Student: The target is a DOMON-like domain-containing protein from Chloroflexota: MTKQTFSLVPFPATNLPDITVRGNISRQDNSVSLHYEVCGNIETIQFPESSITASRKDELWTATCFEFFLAIKDQPQYWEFNMSPSGDWNVFVMDAYRRVGFRAETKISRLPFDFKKHSHEYSLDVLANLNPIIPADRNIQIGIAAIVQSTDGQETYWALAHPAQQADFHLQEGFIITL

The starting binder is a nanobody: QVQLVESGGGLVQAGGSLRLSCAASGRAFYVLVYGWFRQAPGKEREIVGAIIESRNSTYYADSVRGRVTISRDYAQNTVYLQMNSLKPEDTAVYYCAANYRVEGDEYLKPEGYKYWGQGTQVTVSS

How does it sit?

Tutor: The structures here are models, so every effect on binding is a prediction, not a measurement. Numbering runs sequentially along each chain, not by an antibody scheme.

In the binder's CDR1, R27 forms a salt bridge with target E155, F29 rests on the target's A167–H170 loop, Y30 reaches W61 and E67, and L32 lies against R99 and F102. CDR2's S54 pairs with the target's G101 backbone, and CDR3's Y100 meets E59 and W61. Framework residues Y74 and Q76 also make contact.

Student: What happens with F29→L, Y30→L and Y100→R? These remove the rings lying against the target's A167–H170 loop and W61.

Tutor: The variant ranks far worse, and its placement is too uncertain to describe contacts. Losing three aromatic surfaces may cost too much packing, though the effects can't be separated.

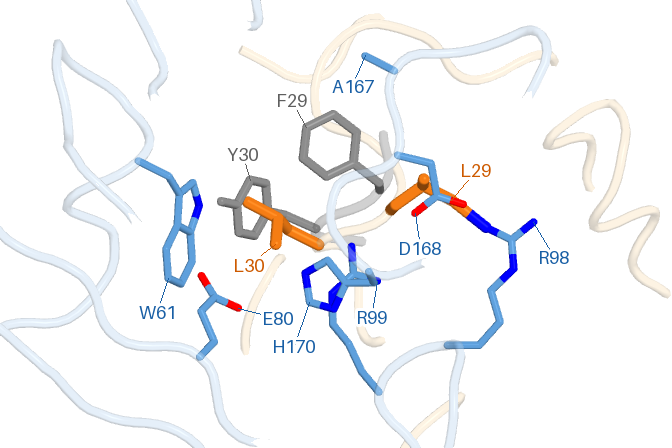
Binder F29→L and Y30→L near target W61, R99 and H170, with old side chains gray, new ones orange and target residues blue. Dashes in these pictures mark polar contacts in a single prediction; a bond that most other predictions lack is treated as absent in the text.

Student: How about F29→H and Y100→E at two of those sites, plus K114→V in CDR3, where lysine has no lasting contact?

Tutor: The ranking is essentially unchanged, so the start remains the parent sequence. H29 hydrogen-bonds to the target's A167 backbone and touches D168 and H170. E100 hydrogen-bonds to target W61 but sits near negative E59. New contacts, including a salt bridge from binder R101 to E59, may offset that repulsion.

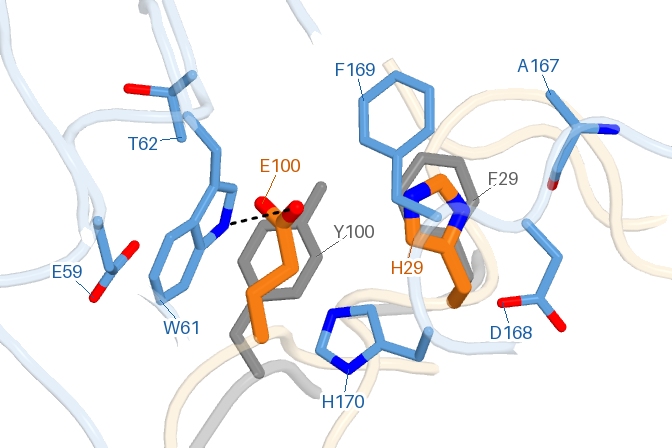
F29→H and Y100→E with target E59, W61, A167 and H170.

Student: And F29→P and Y30→T with E53→Y? Unlike the two closely packed rings, CDR2's E53 only grazes target R98 and V100.

Tutor: The calculation strongly disfavors them and finds no dependable arrangement. Small side chains probably can't fill the rings' space, and proline may distort CDR1.

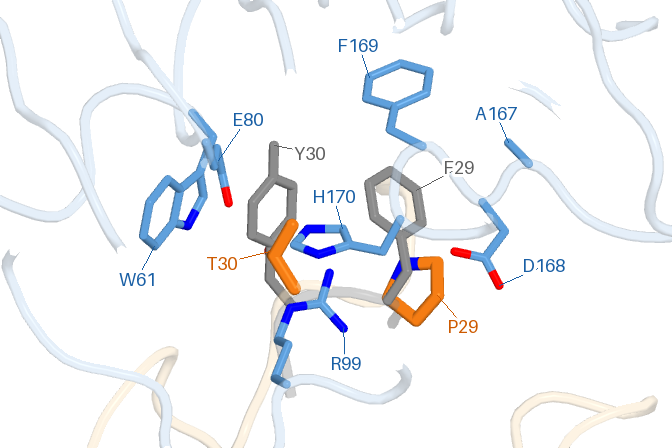
F29→P and Y30→T beside target W61, R99 and F169.

Student: Suppose F29→I, against the A167–H170 loop, accompanies S54→E, at the backbone link to target G101?

Tutor: That pair ranks much lower, with its position unresolved. Branched isoleucine may fit poorly where a flat ring lay, but the glutamate could also be responsible.

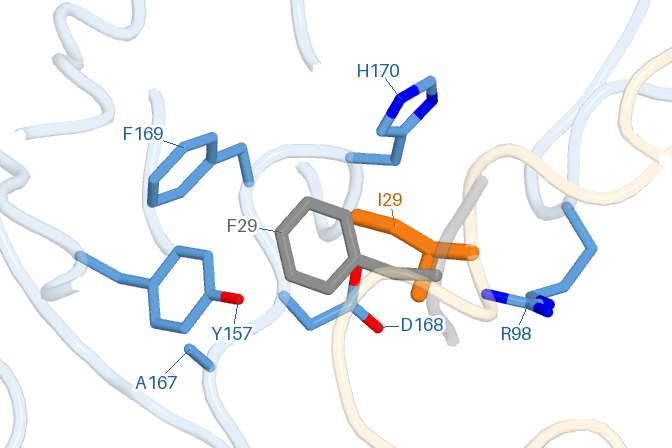
F29→I beside target Y157 and A167–H170.

Student: What of R27→K with K114→R? R27 touches target W61, T62, E155 and Y157, while K114 has no steady partner.

Tutor: This ranks better and becomes the parent sequence. K27 retains the target E155 salt bridge, the W61 backbone bond and the Y157 contact. R114 gains a salt bridge to target E59, perhaps through arginine's longer reach, although neither replacement is isolated here.

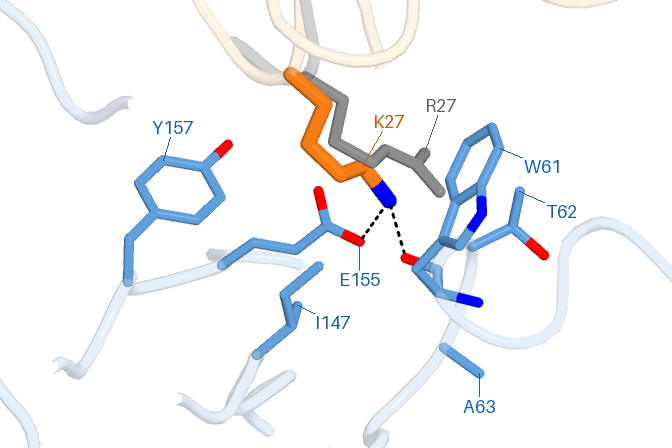
R27→K among target W61, T62, E155 and Y157.

Student: How do V31→Y and Y100→F fare? V31 in CDR1 just brushes target R99, and Y100 leans on W61.

Tutor: They are predicted to destabilize the complex greatly, and no reliable geometry emerges. Tyrosine might crowd position 31, or the hydroxyl at 100 might matter.

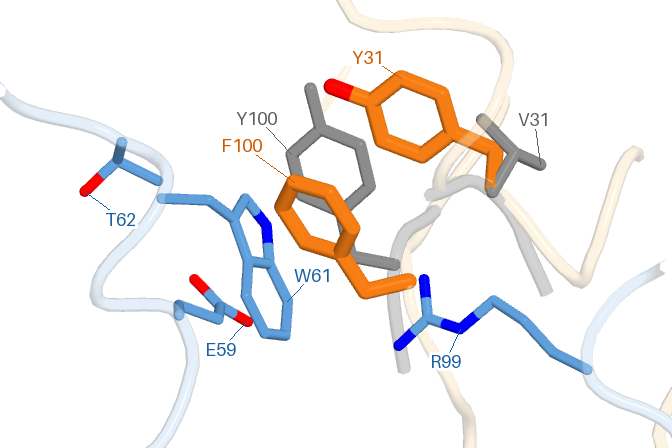
V31→Y and Y100→F near target E59, W61 and R99.

Student: What about Y30→N alone? The tyrosine contacts target W61 and I147, hydrogen-bonds to E67, and bonds through its backbone to R99.

Tutor: It ranks lower. N30 keeps the W61 and R99 contacts and adds a hydrogen bond to target H170, but loses E67 and I147. Asparagine seems too short to reach those strand residues.

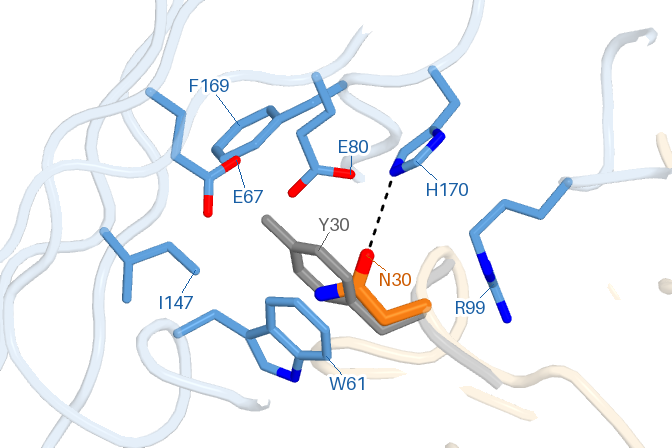
Y30→N with target W61, E67, I147 and H170.

Student: And F29→W with Y30→T, changing the rings that meet target F169 and W61?

Tutor: This variant ranks far worse and can't be placed with confidence. Tryptophan may be too bulky, threonine too short, or both.

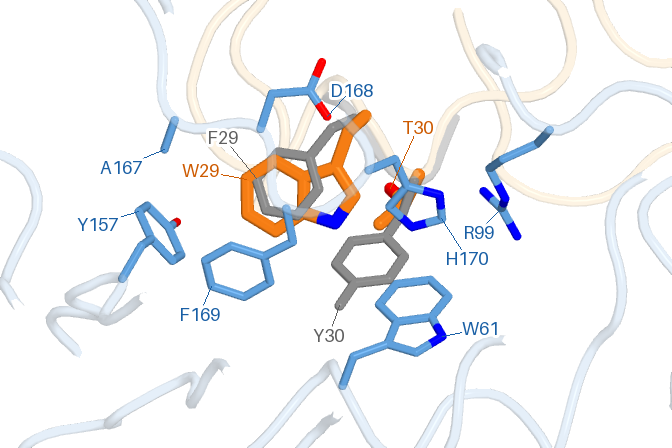
F29→W and Y30→T near target W61, Y157 and F169.

Student: K27 pairs with target E155, and S54 with the G101 backbone. What do K27→H and S54→F do?

Tutor: They are heavily disfavored by the calculation, leaving the contacts uncertain. Mostly neutral histidine would probably give up the salt bridge, and phenylalanine might crowd the backbone pairing.

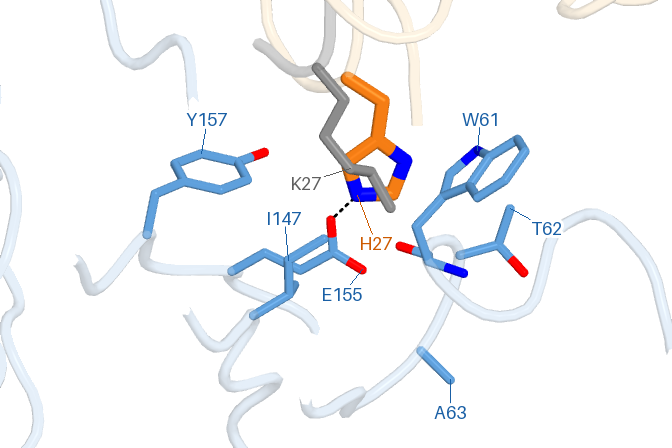
K27→H beside target W61, E155 and Y157.

Student: In the parent sequence, CDR3's R101 forms a salt bridge with target E59. What about R101→W?

Tutor: That replacement is predicted to destabilize the complex. Tryptophan lies against target D58, E59, W61 and F102, yet the broader contact apparently doesn't repay losing a positive charge beside this acidic loop.

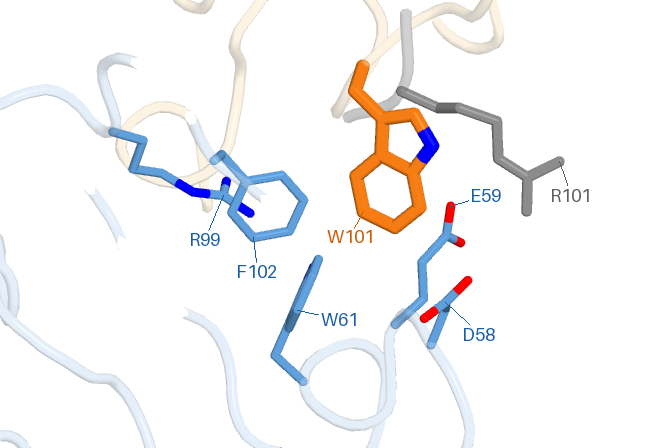
R101→W among target D58, E59, W61 and F102.

Student: How does Y30→D do, replacing the hydrogen-bond partner of target E67?

Tutor: It ranks much lower, without a trustworthy model of the complex. Aspartate is short and brings negative charge toward target E67 and E80, so lost packing and repulsion are both plausible.

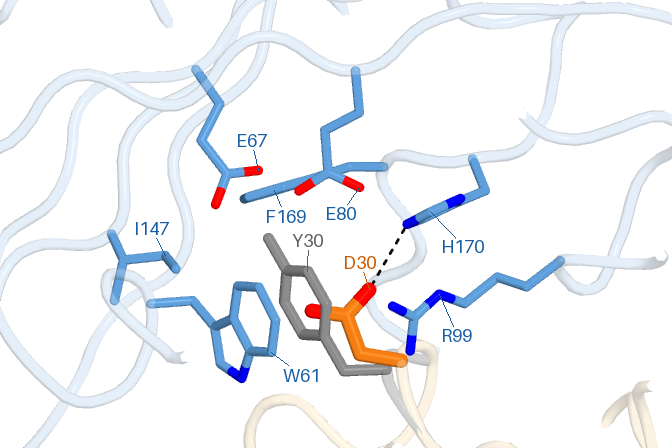
Y30→D near target W61, E67 and E80.

Student: Take Y30→L, E53→F and R114→Y. The old residues respectively bond to target E67, skim R98 and V100, and pair with E59.

Tutor: The calculation strongly disfavors the combination. Its contacts are unclear, but leucine can't make the E67 hydrogen bond and tyrosine can't make the E59 salt bridge, which may explain it.

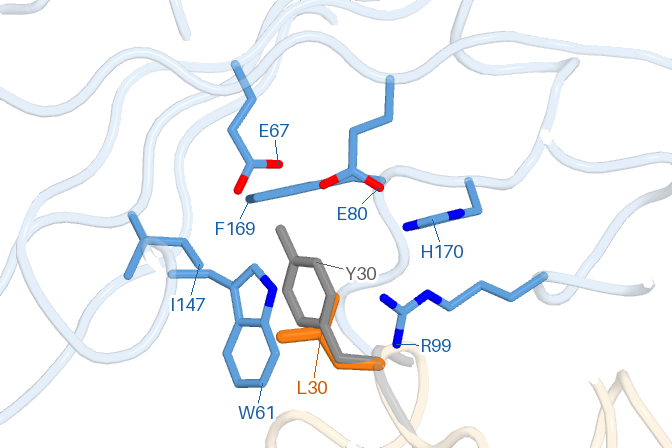
Y30→L with target W61, E67 and I147.

Student: What about L32→Q and Y100→I? L32 rests on target R99 and F102, and Y100 on W61.

Tutor: Together they rank far lower, and the binder finds no convincing position. Weaker packing at either site could be the cause.

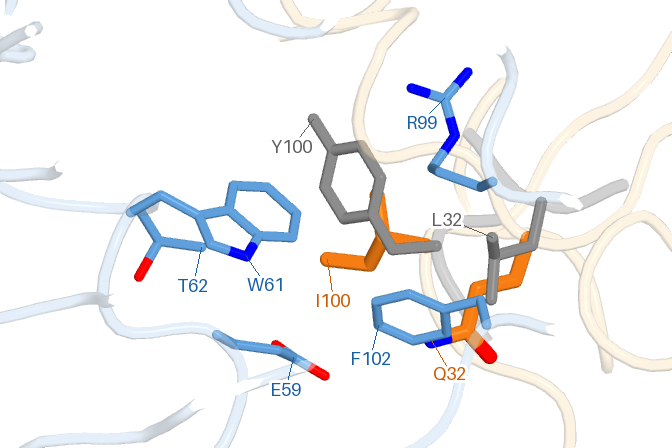
L32→Q and Y100→I near target W61, R99 and F102.

Student: And F29→Y by itself, adding a hydroxyl to the ring on the target's A167–H170 loop?

Tutor: It is predicted to destabilize the complex severely. There is no dependable structure to show why, but the site may lack room or a bonding partner for the hydroxyl.

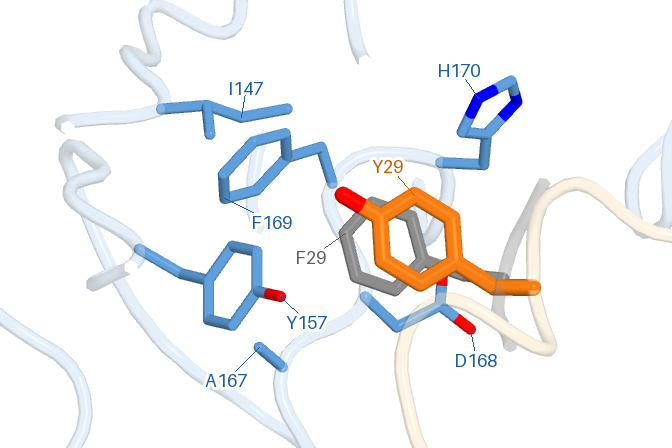
F29→Y beside target I147, Y157 and A167–H170.

Student: What if K27→R comes with R55→E? K27 contacts target W61, E155 and Y157, while CDR2's R55 touches nothing consistently.

Tutor: The variant ranks about level, so the parent sequence stays. R27 keeps the E155 salt bridge and bonds to the target's T62 backbone. Arginine and lysine look roughly interchangeable here, hinting that R114 drove the earlier gain, though R55→E clouds the comparison.

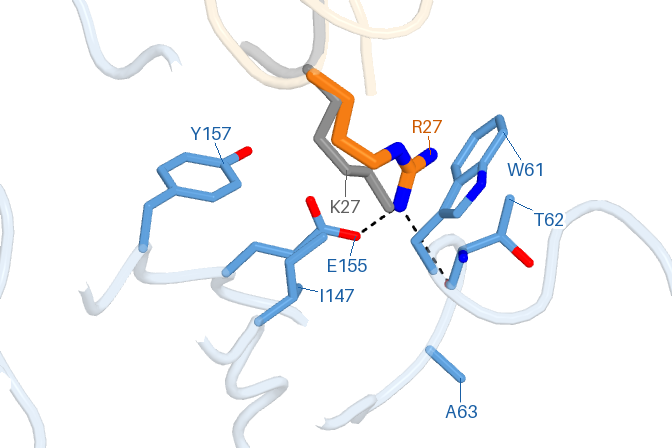
K27→R among target W61, T62, E155 and Y157.

Student: How about Y30→K, where the ring touches target W61 and I147 and the hydroxyl bonds to E67?

Tutor: The calculation favors it, making this the parent sequence. K30 still lies against W61 and now forms salt bridges with both target E67 and E80. Lysine probably supplies packing with its long stem and complements the acids with its charged tip, a combination that asparagine, aspartate, threonine and leucine lack.

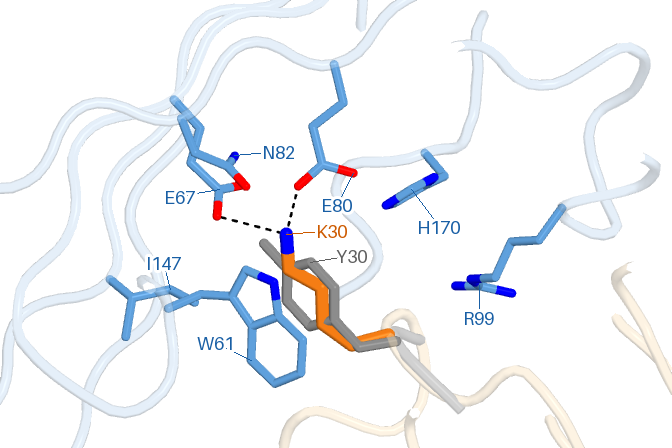
Y30→K with target W61, E67, E80 and R99.

Student: And K27→N, L32→N and E103→K? K27 now contacts target W61, I147, E155 and Y157, L32 meets R99 and F102, and CDR3's E103 has no steady partner.

Tutor: This variant ranks higher and is carried forward. N27 loses the E155 salt bridge but keeps the W61 backbone bond, and its own backbone bonds to Y157. N32 preserves its packing and adds a hydrogen bond to R99. K103 makes no lasting contact. The new hydrogen bonds or longer-range charge effects may help, but no single replacement can take the credit.

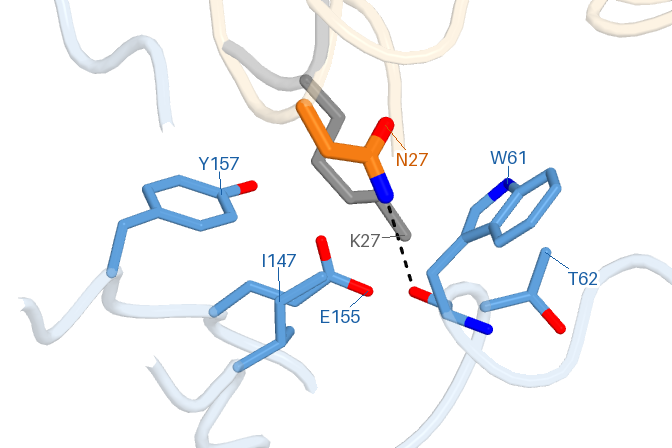
K27→N beside target W61, E155 and Y157.

Student: Which design ranks best overall?

Tutor: The one carrying R27→N, Y30→K, L32→N, E103→K and K114→R: QVQLVESGGGLVQAGGSLRLSCAASGNAFKVNVYGWFRQAPGKEREIVGAIIESRNSTYYADSVRGRVTISRDYAQNTVYLQMNSLKPEDTAVYYCAANYRVKGDEYLKPEGYRYWGQGTQVTVSS

It ranks far better than the start, with moderate confidence in its predicted interface.

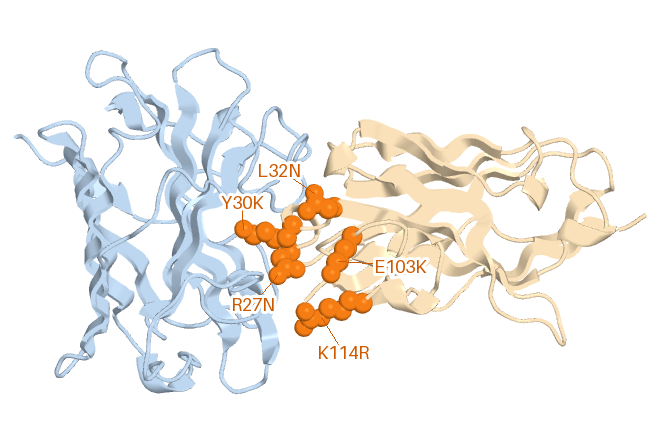
The final complex, with the target pale blue, the binder pale orange and side chains that differ from the start as orange spheres.

Student: So what does this target want from a binder?

Tutor: The predictions favor a long, positive side chain at binder position 30, reaching past target W61 to E67 and E80. They also favor arginines at 101 and 114, which pair with target D58 and E59 in the final model. Position 29 suits phenylalanine, with histidine tolerated in one combination. Positions 27 and 32 accept asparagines that hydrogen-bond to the target's W61 backbone and R99. Binder S54 and Y100 are retained against target G101 and W61, though neither was changed alone.

The predictions argue against short polar or acidic residues at 30, tyrosine at 29 and tryptophan at 101. Aliphatic residues or tryptophan at 29 also look risky, but that evidence comes only from combined replacements.